Scientist: The target is a DNA-binding protein from Opitutaceae, possibly a single domain of it, and the binder is an antibody Fv.

Target: MGLTLGKRTSREGKEMNTPASLPNGDEFLLLPEIAPVLRCSVKTVRRLIQDGKLKSVKIRGRVFVLKSAFHDYFHRIKKTR

Starting design: VH: EVQLVESGGGLVKPGGSLKLSCTASGFNFSGSSMSWVRQTPEKRLEWVAFISIIINVKYYPDTVKGRFTISRDNAENTLYLQMSSLKSEDTAIYYCARLGFSSNNYWGLGTTLTVSS VL: DIQMTQSPSSLSASLGGRVTITCKASQDVDEFLAWYQHKPGKGPRLLIHYADILRPGIPSRFSGSGSGRDYSFSISNLEPEDVATYYCLQLLRGRSFGAGTKLELK

Structure prediction before any mutation:
Amino acid sequence: MGLTLGKRTSREGKEMNTPASLPNGDEFLLLPEIAPVLRCSVKTVRRLIQDGKLKSVKIRGRVFVLKSAFHDYFHRIKKTR
Amino acid sequence: EVQLVESGGGLVKPGGSLKLSCTASGFNFSGSSMSWVRQTPEKRLEWVAFISIIINVKYYPDTVKGRFTISRDNAENTLYLQMSSLKSEDTAIYYCARLGFSSNNYWGLGTTLTVSS
Amino acid sequence: DIQMTQSPSSLSASLGGRVTITCKASQDVDEFLAWYQHKPGKGPRLLIHYADILRPGIPSRFSGSGSGRDYSFSISNLEPEDVATYYCLQLLRGRSFGAGTKLELK
Repeated sequence: MGLTLGKRTSREGKEMNTPASLPNGDEFLLLPEIAPVLRCSVKTVRRLIQDGKLKSVKIRGRVFVLKSAFHDYFHRIKKTR
Repeated sequence: EVQLVESGGGLVKPGGSLKLSCTASGFNFSGSSMSWVRQTPEKRLEWVAFISIIINVKYYPDTVKGRFTISRDNAENTLYLQMSSLKSEDTAIYYCARLGFSSNNYWGLGTTLTVSS
Repeated sequence: DIQMTQSPSSLSASLGGRVTITCKASQDVDEFLAWYQHKPGKGPRLLIHYADILRPGIPSRFSGSGSGRDYSFSISNLEPEDVATYYCLQLLRGRSFGAGTKLELK
């Protein structure tokens, strides 16, 4: 708990345990796996997460995005742009 | 059981072209990002092509950019690598791979390309 | 492209021993760094991602650490099955493998 000192406060996802499997073939994506699809940098993906625009989860303090959450995000921005 | 089976390797002269294929089974191919990775005769691994999920964004390192094209046919569960302007340094074993960093990794057995006069 | 300098190029160590392999990136890779094991006749196997997170099913005698440009990978309690070539891979910007480290037993 006290080992989170020095991290910026953000809208990053809640910490969770590593599950044995995810439903419906879902999986965790690393930010560099997402950035190419959004045609942006990893820094930009981090900013989207910090601003609450892209949902994320944390596993051992590291940020991941569920593939399903990314699909939902991508389709939302496609409709508004 | 997961299988990735590459084909299309062979002997090609410098400046030539070749298309590699990779047939996938046993996993959700269309929902997976896919890569081509090669192992050189010096036993180095080099990542040479990537294709994303969703909109098939393609990425290449500078060494092959403009000469190699990755593509996929999700209906046929098949990944392709079109190679042109081949050079001797392109000689390698080419692997089709699913490189998920939070999911299982799958690799094929490889197909050999030799570029020689 | 980000270059990865991996050292040493080869190692010889005794059963039950410990070895350490390092990778230095040409620029900060923000801990987007993985370690692979590659045995002849098999595809590379992902051991560690995010610099220090062990993949499910990988023995705890494998470990990773590092940040910024400097990363380390260690195998303790060496077993015969650990004979392989080991690679680091950065994935922050593009993908780049280190040159590999061939591990042999004495």

How does the antibody sit?

Colleague: All structures and outcomes here are computed, and none is measured. Numbering runs sequentially along each chain, with H: for heavy, L: for light and no prefix for the target.

The heavy chain's CDR-H2 lies against P36, V37, K67, F70, H71 and F74, while CDR-H3 reaches E27, F28, L30 and E33. The light chain covers L30, P32, V42 and F64, and forms salt bridges from L:D30 to R46 and from L:E31 and L:D52 to R62.

Scientist: What does L:L92V do in CDR-L3?

Colleague: The design ranks far worse. The leucine rests against V42 on a target helix, and with valine there is no reliable placement of the antibody. Valine is shorter and branches nearer the backbone, so it may fail to reach this hydrophobic partner.

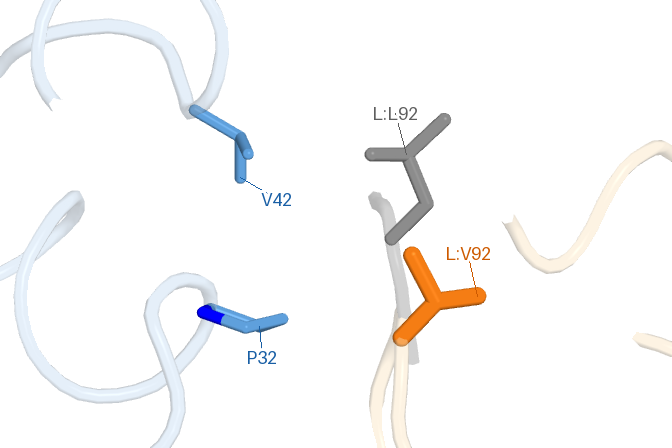
L:L92V near P32 and V42, with the old side chain gray, the new one orange and target residues blue. These views use one predicted model apiece and draw its polar contacts as dashes; only those that persist from model to model count as bonds in the text.

Scientist: And L:Y50W, in CDR-L2?

Colleague: Predicted affinity falls sharply. The tyrosine lies against L30, R62 and F64, hydrogen-bonds to the backbone of V63, and bonds to R62 through its own backbone. Tryptophan leaves the docking uncertain. It is bulkier and lacks the hydroxyl, which probably suits this site poorly.

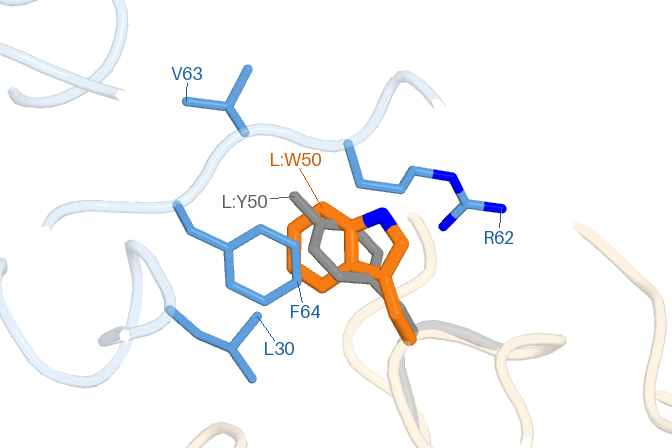
L:Y50W laid onto the earlier pose, with L30, R62, V63 and F64.

Scientist: What about L:Y50R?

Colleague: It is predicted to be very harmful, again with no dependable pose. Arginine gives up the aromatic ring and would bring positive charge beside R62. Both replacements suggest that the site needs tyrosine's particular shape and hydrogen bonding.

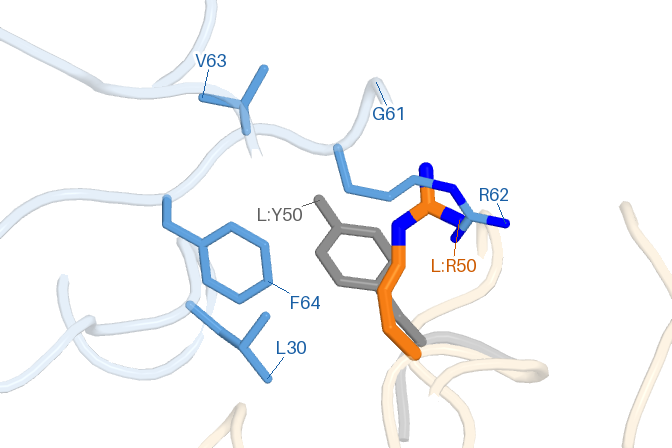
L:Y50R laid onto the earlier pose, with L30, G61, R62, V63 and F64.

Scientist: How does L:L91Q fare in CDR-L3?

Colleague: It ranks about the same, so the starting design remains the running best. Leucine sits against P32, whereas glutamine only grazes P32 and L30. Close hydrophobic contact seems dispensable here.

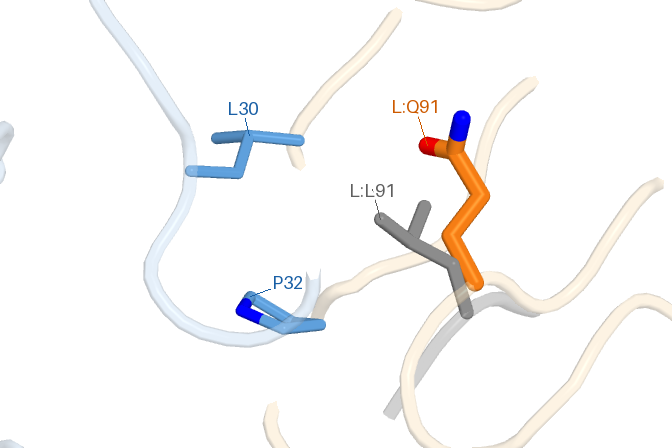
L:L91Q beside L30 and P32.

Scientist: What happens with L:F32M in CDR-L1 together with L:I53L in CDR-L2?

Colleague: The modelled interaction gets weaker. Originally L:F32 covers L30 and P32, and L:I53 skims R60, R62 and F64. The antibody now docks differently, with the methionine against K67 and H71 and the leucine against V37. The ring may help set the original orientation, but the two edits cannot be separated.

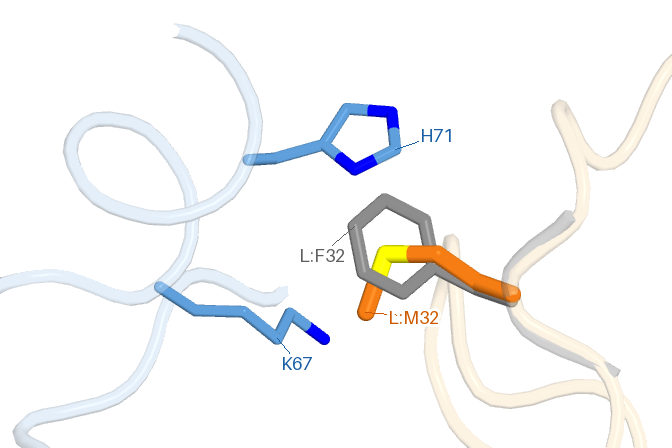
L:F32M with K67 and H71, the old binder laid onto the new pose.

Scientist: And L:F32I with L:D52T, in those same loops?

Colleague: Predicted affinity is essentially unchanged, and neither edit is kept. The pose is again different. Isoleucine meets H71 instead of L30 and P32, while threonine loses the aspartate's bridge to R62 and finds no lasting partner. With a different arrangement, this says little about what those contacts are worth in the original one.

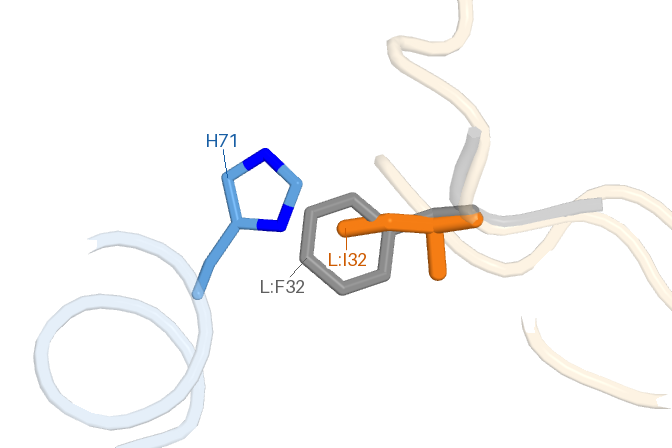
L:F32I with H71, the old binder laid onto the new pose.

Scientist: What about H:V57Y in CDR-H2 with H:F101L in CDR-H3?

Colleague: This design is predicted to bind more weakly. Tyrosine keeps valine's contact with P36, and leucine keeps L30 but loses E33. The pose shifts, separating H:I54 from H71 and L:L91 from P32, and breaking the hydrogen bond from H:S103 to E27. Either size change could be responsible.

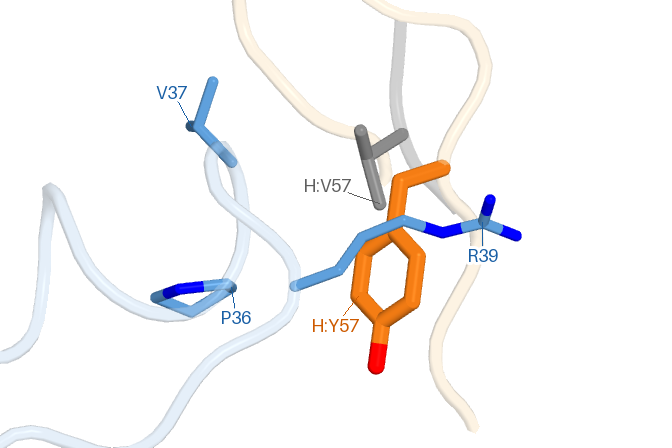
H:V57Y near P36, V37 and R39.

Scientist: What does H:G31N do in CDR-H1?

Colleague: It is predicted to be harmless, without any clear gain, and is left behind. The backbone hydrogen bond to K67 survives, while the new side chain leans on K67 and hydrogen-bonds to H71. The added contacts don't explain the flat result.

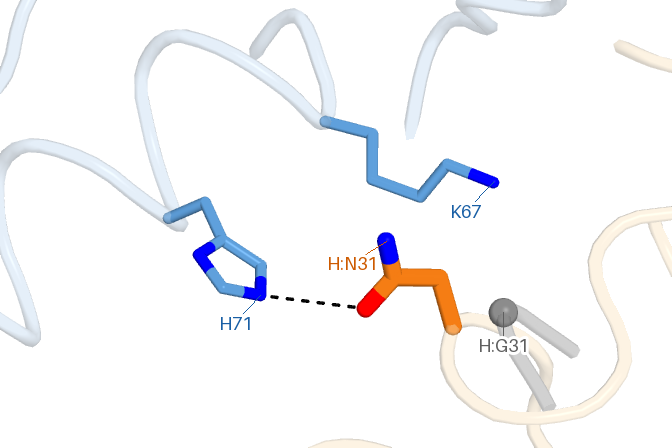
H:G31N beside K67 and H71.

Scientist: Back in CDR-L3, how about L:L91Y?

Colleague: It ranks worse. The ring meets L30 instead of P32, and the pose shifts. H:S33 gains a hydrogen bond to E33, and H:I53 and H:I54 reach L29. However, H:G31 loses K67, and H:I54 loses H71 and F74. Since glutamine is tolerated, the ring's bulk is the likely trouble.

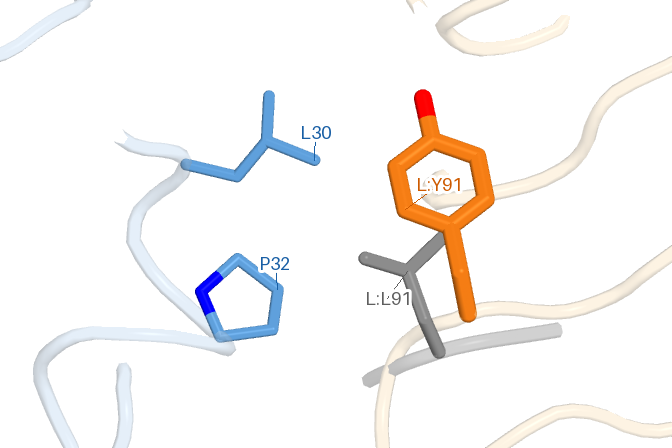
L:L91Y beside L30 and P32.

Scientist: And H:V57L by itself?

Colleague: Predicted affinity falls. Leucine still touches P36, and elsewhere L:P56 gains T18 and L:R95 forms a salt bridge with E33. But the same contacts of H:I54, H:S103 and L:L91 disappear as in the design with H:V57Y. A larger hydrophobic residue here may nudge the rest of the interface out of place.

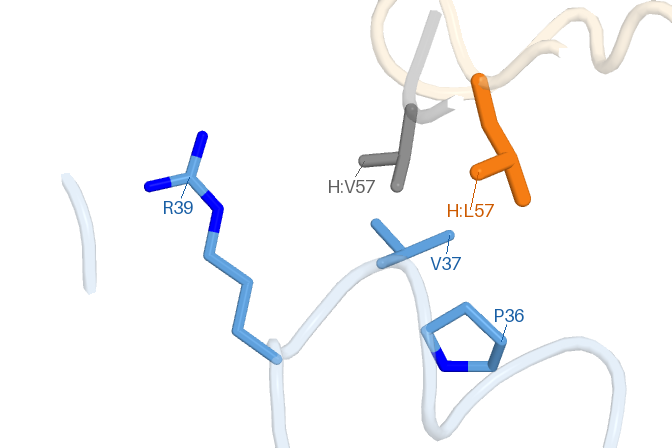
H:V57L near P36, V37 and R39.

Scientist: What does L:E31G do in CDR-L1?

Colleague: The modelled interaction gets much weaker. Glycine cannot form the glutamate's salt bridge with R62 and has no consistent partner. The pose shifts, and L:Y50 also loses its backbone bond to R62. The acid probably holds that arginine in place for its neighbours, though glycine may loosen the loop too.

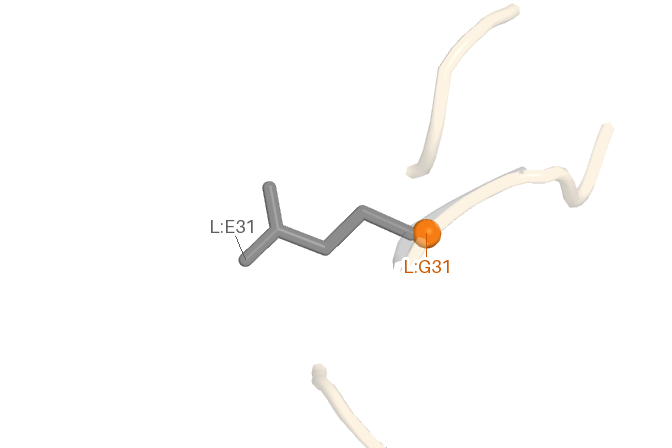
L:E31G, the old binder laid onto the new pose, with no target residue close enough to draw.

Scientist: How about H:S102T in CDR-H3 with L:L91F?

Colleague: The pair is predicted to be harmful. Threonine touches F28 and F64 but lacks serine's hydrogen bond to the F28 backbone. Phenylalanine trades P32 for L30, as tyrosine does, and L:F32 picks up V42. That fits a dislike of rings at L:91, without clearing the threonine.

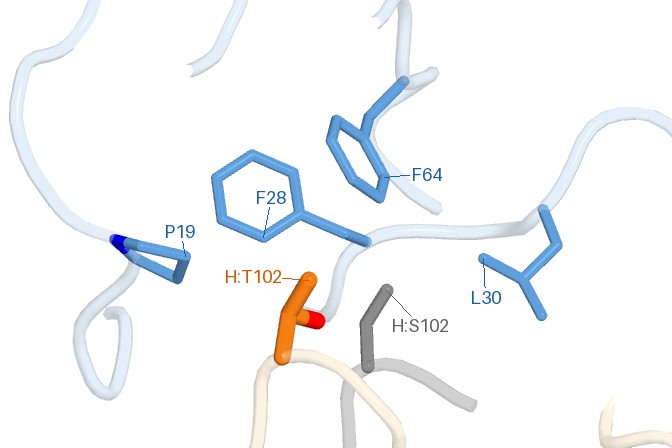
H:S102T among P19, F28, L30 and F64.

Scientist: And H:N28K in CDR-H1 with L:L91Y?

Colleague: The design ranks worse. Asparagine just brushes K67, and lysine, which shares its charge, makes no lasting contact. The tyrosine again moves to L30. In the shifted pose L:F32 gains V42, but H:G31 loses K67, H:I54 loses H71 and H:V57 loses P36. L:L91Y is unfavorable alone, so the lysine's share is unclear.

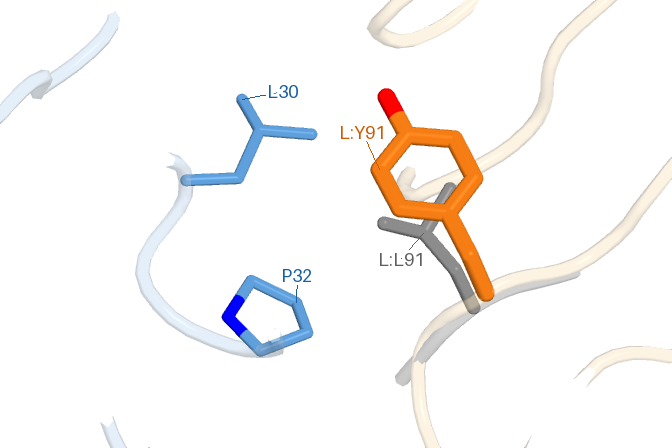
L:L91Y, from the design also carrying H:N28K, with L30 and P32.

Scientist: What about H:F50I with H:S52A, both in CDR-H2?

Colleague: Predicted affinity rises, and this becomes the running best, with both edits carried forward. Neither residue at H:50 engages the target consistently, and alanine, like serine, only skims V37. Meanwhile H:I54 loses V37, H:V57 loses P36, and H:S102 loses its hydrogen bond to F28. The contacts don't explain the gain. Smaller side chains might let the loop settle differently, but neither edit can take the credit alone.

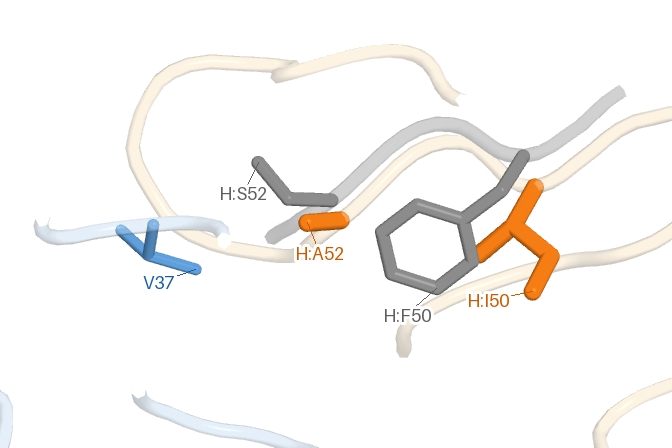
H:S52A and H:F50I, with V37.

Scientist: On that background, what does H:I54L do in the same loop?

Colleague: The ranking hardly moves, so isoleucine stays. It contacts F70, H71 and F74, while leucine keeps both phenylalanines and swaps H71 for V37. Next door, H:I53 loses K67. This greasy helical patch seems to accept either shape.

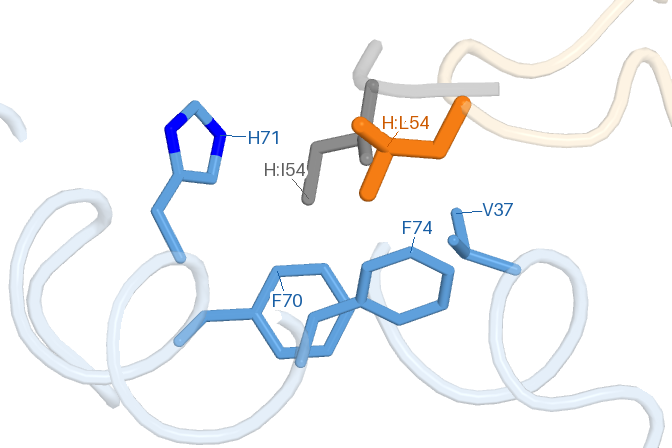
H:I54L among V37, F70, H71 and F74.

Scientist: And L:I53D in CDR-L2?

Colleague: It is predicted to be neutral and is not adopted. Isoleucine lightly brushes M16, T18, R62 and F64, whereas aspartate hydrogen-bonds to T18. L:R55 also bonds to the T18 backbone and L:P56 meets P19, but L:Y50 loses its bond to V63. The gains along this target loop may simply offset that loss.

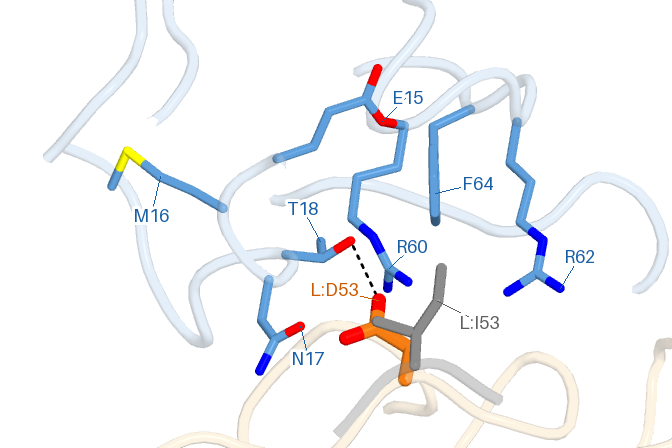
L:I53D near M16, T18, R62 and F64.

Scientist: What does H:I53Y do in CDR-H2?

Colleague: The design is predicted to bind more tightly and becomes the running best. Both residues lie against K67, but a flat ring may cover lysine's long carbon chain better and can interact with its charge. The pose also shifts. L:P56 gains P19, while H:I54 loses H71, L:H49 loses F64, H:S103 loses its hydrogen bond to E27, and H:R98 comes close to the similarly charged K67. The gain may therefore not be purely local.

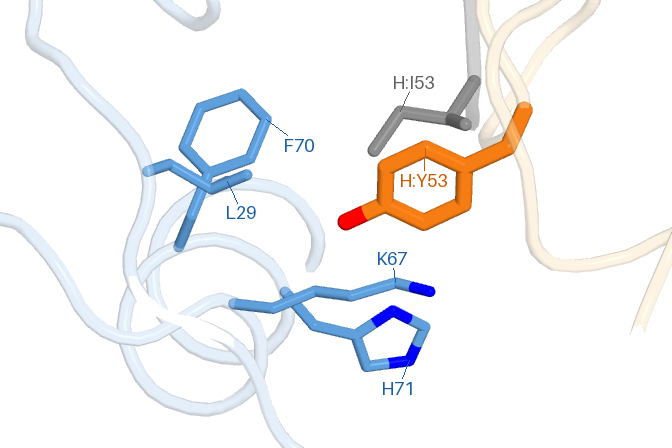
H:I53Y among L29, K67, F70 and H71.

Scientist: And H:V57N from there?

Colleague: Predicted affinity stays about level, so valine is retained. In this pose it rests on V37. Asparagine instead hydrogen-bonds to the backbones of P36 and V37 and lies against R39. H:A52 gains P36, and H:Y53 gains V37 and a hydrogen bond to H71. A compact polar residue apparently substitutes for valine without improving on it.

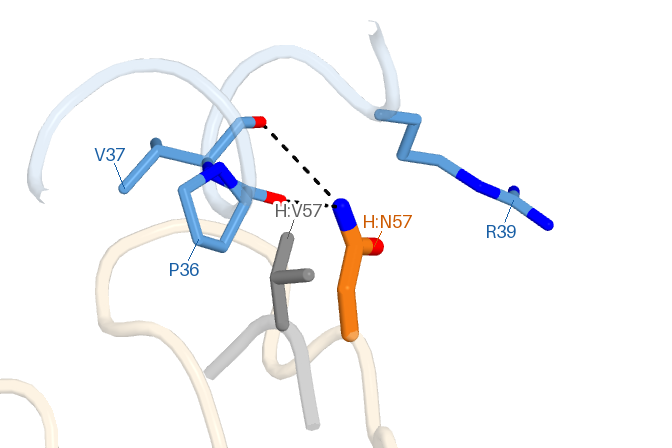
H:V57N beside P36, V37 and R39.

Scientist: Which design is best overall?

Colleague: The one carrying H:F50I, H:S52A and H:I53Y. It ranks far better than the start, and its interface is predicted with confidence.

Final design: VH: EVQLVESGGGLVKPGGSLKLSCTASGFNFSGSSMSWVRQTPEKRLEWVAIIAYIINVKYYPDTVKGRFTISRDNAENTLYLQMSSLKSEDTAIYYCARLGFSSNNYWGLGTTLTVSS VL: DIQMTQSPSSLSASLGGRVTITCKASQDVDEFLAWYQHKPGKGPRLLIHYADILRPGIPSRFSGSGSGRDYSFSISNLEPEDVATYYCLQLLRGRSFGAGTKLELK

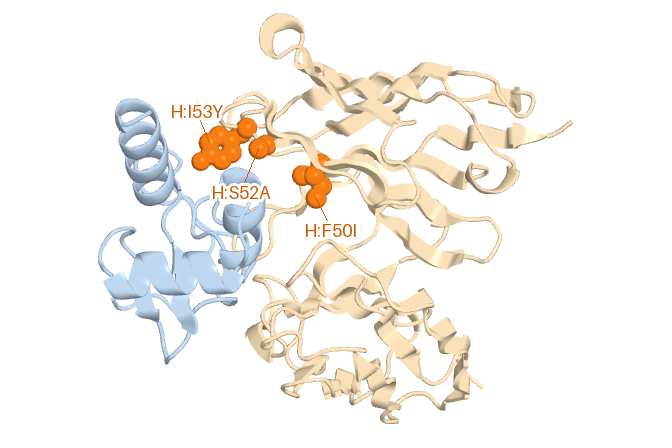
The final complex, with the target pale blue, the binder pale orange and side chains that differ from the start as orange spheres.

Scientist: So what does this target want from a binder?

Colleague: The predictions favor an acid at L:31 facing R62, tyrosine at L:50 over L30, R62 and F64, and leucine at L:92 reaching V42. These are the most sensitive positions tested. In CDR-H2 they favor tyrosine at H:53 against K67, isoleucine or leucine at H:54 by F74, and H:I50 with H:A52 as a pair. The salt bridges from L:D30 to R46 and H:R98 to E27 persist in the final design, although neither is tested directly.

The predictions argue against rings at L:91, larger hydrophobic residues at H:57, and shortening L:E31 or L:L92. Replacing L:F32 calls for caution, since both designs that do so dock differently. Extra hydrogen bonds from H:31, H:57 or L:53 are tolerated, but bring no clear rise in predicted affinity.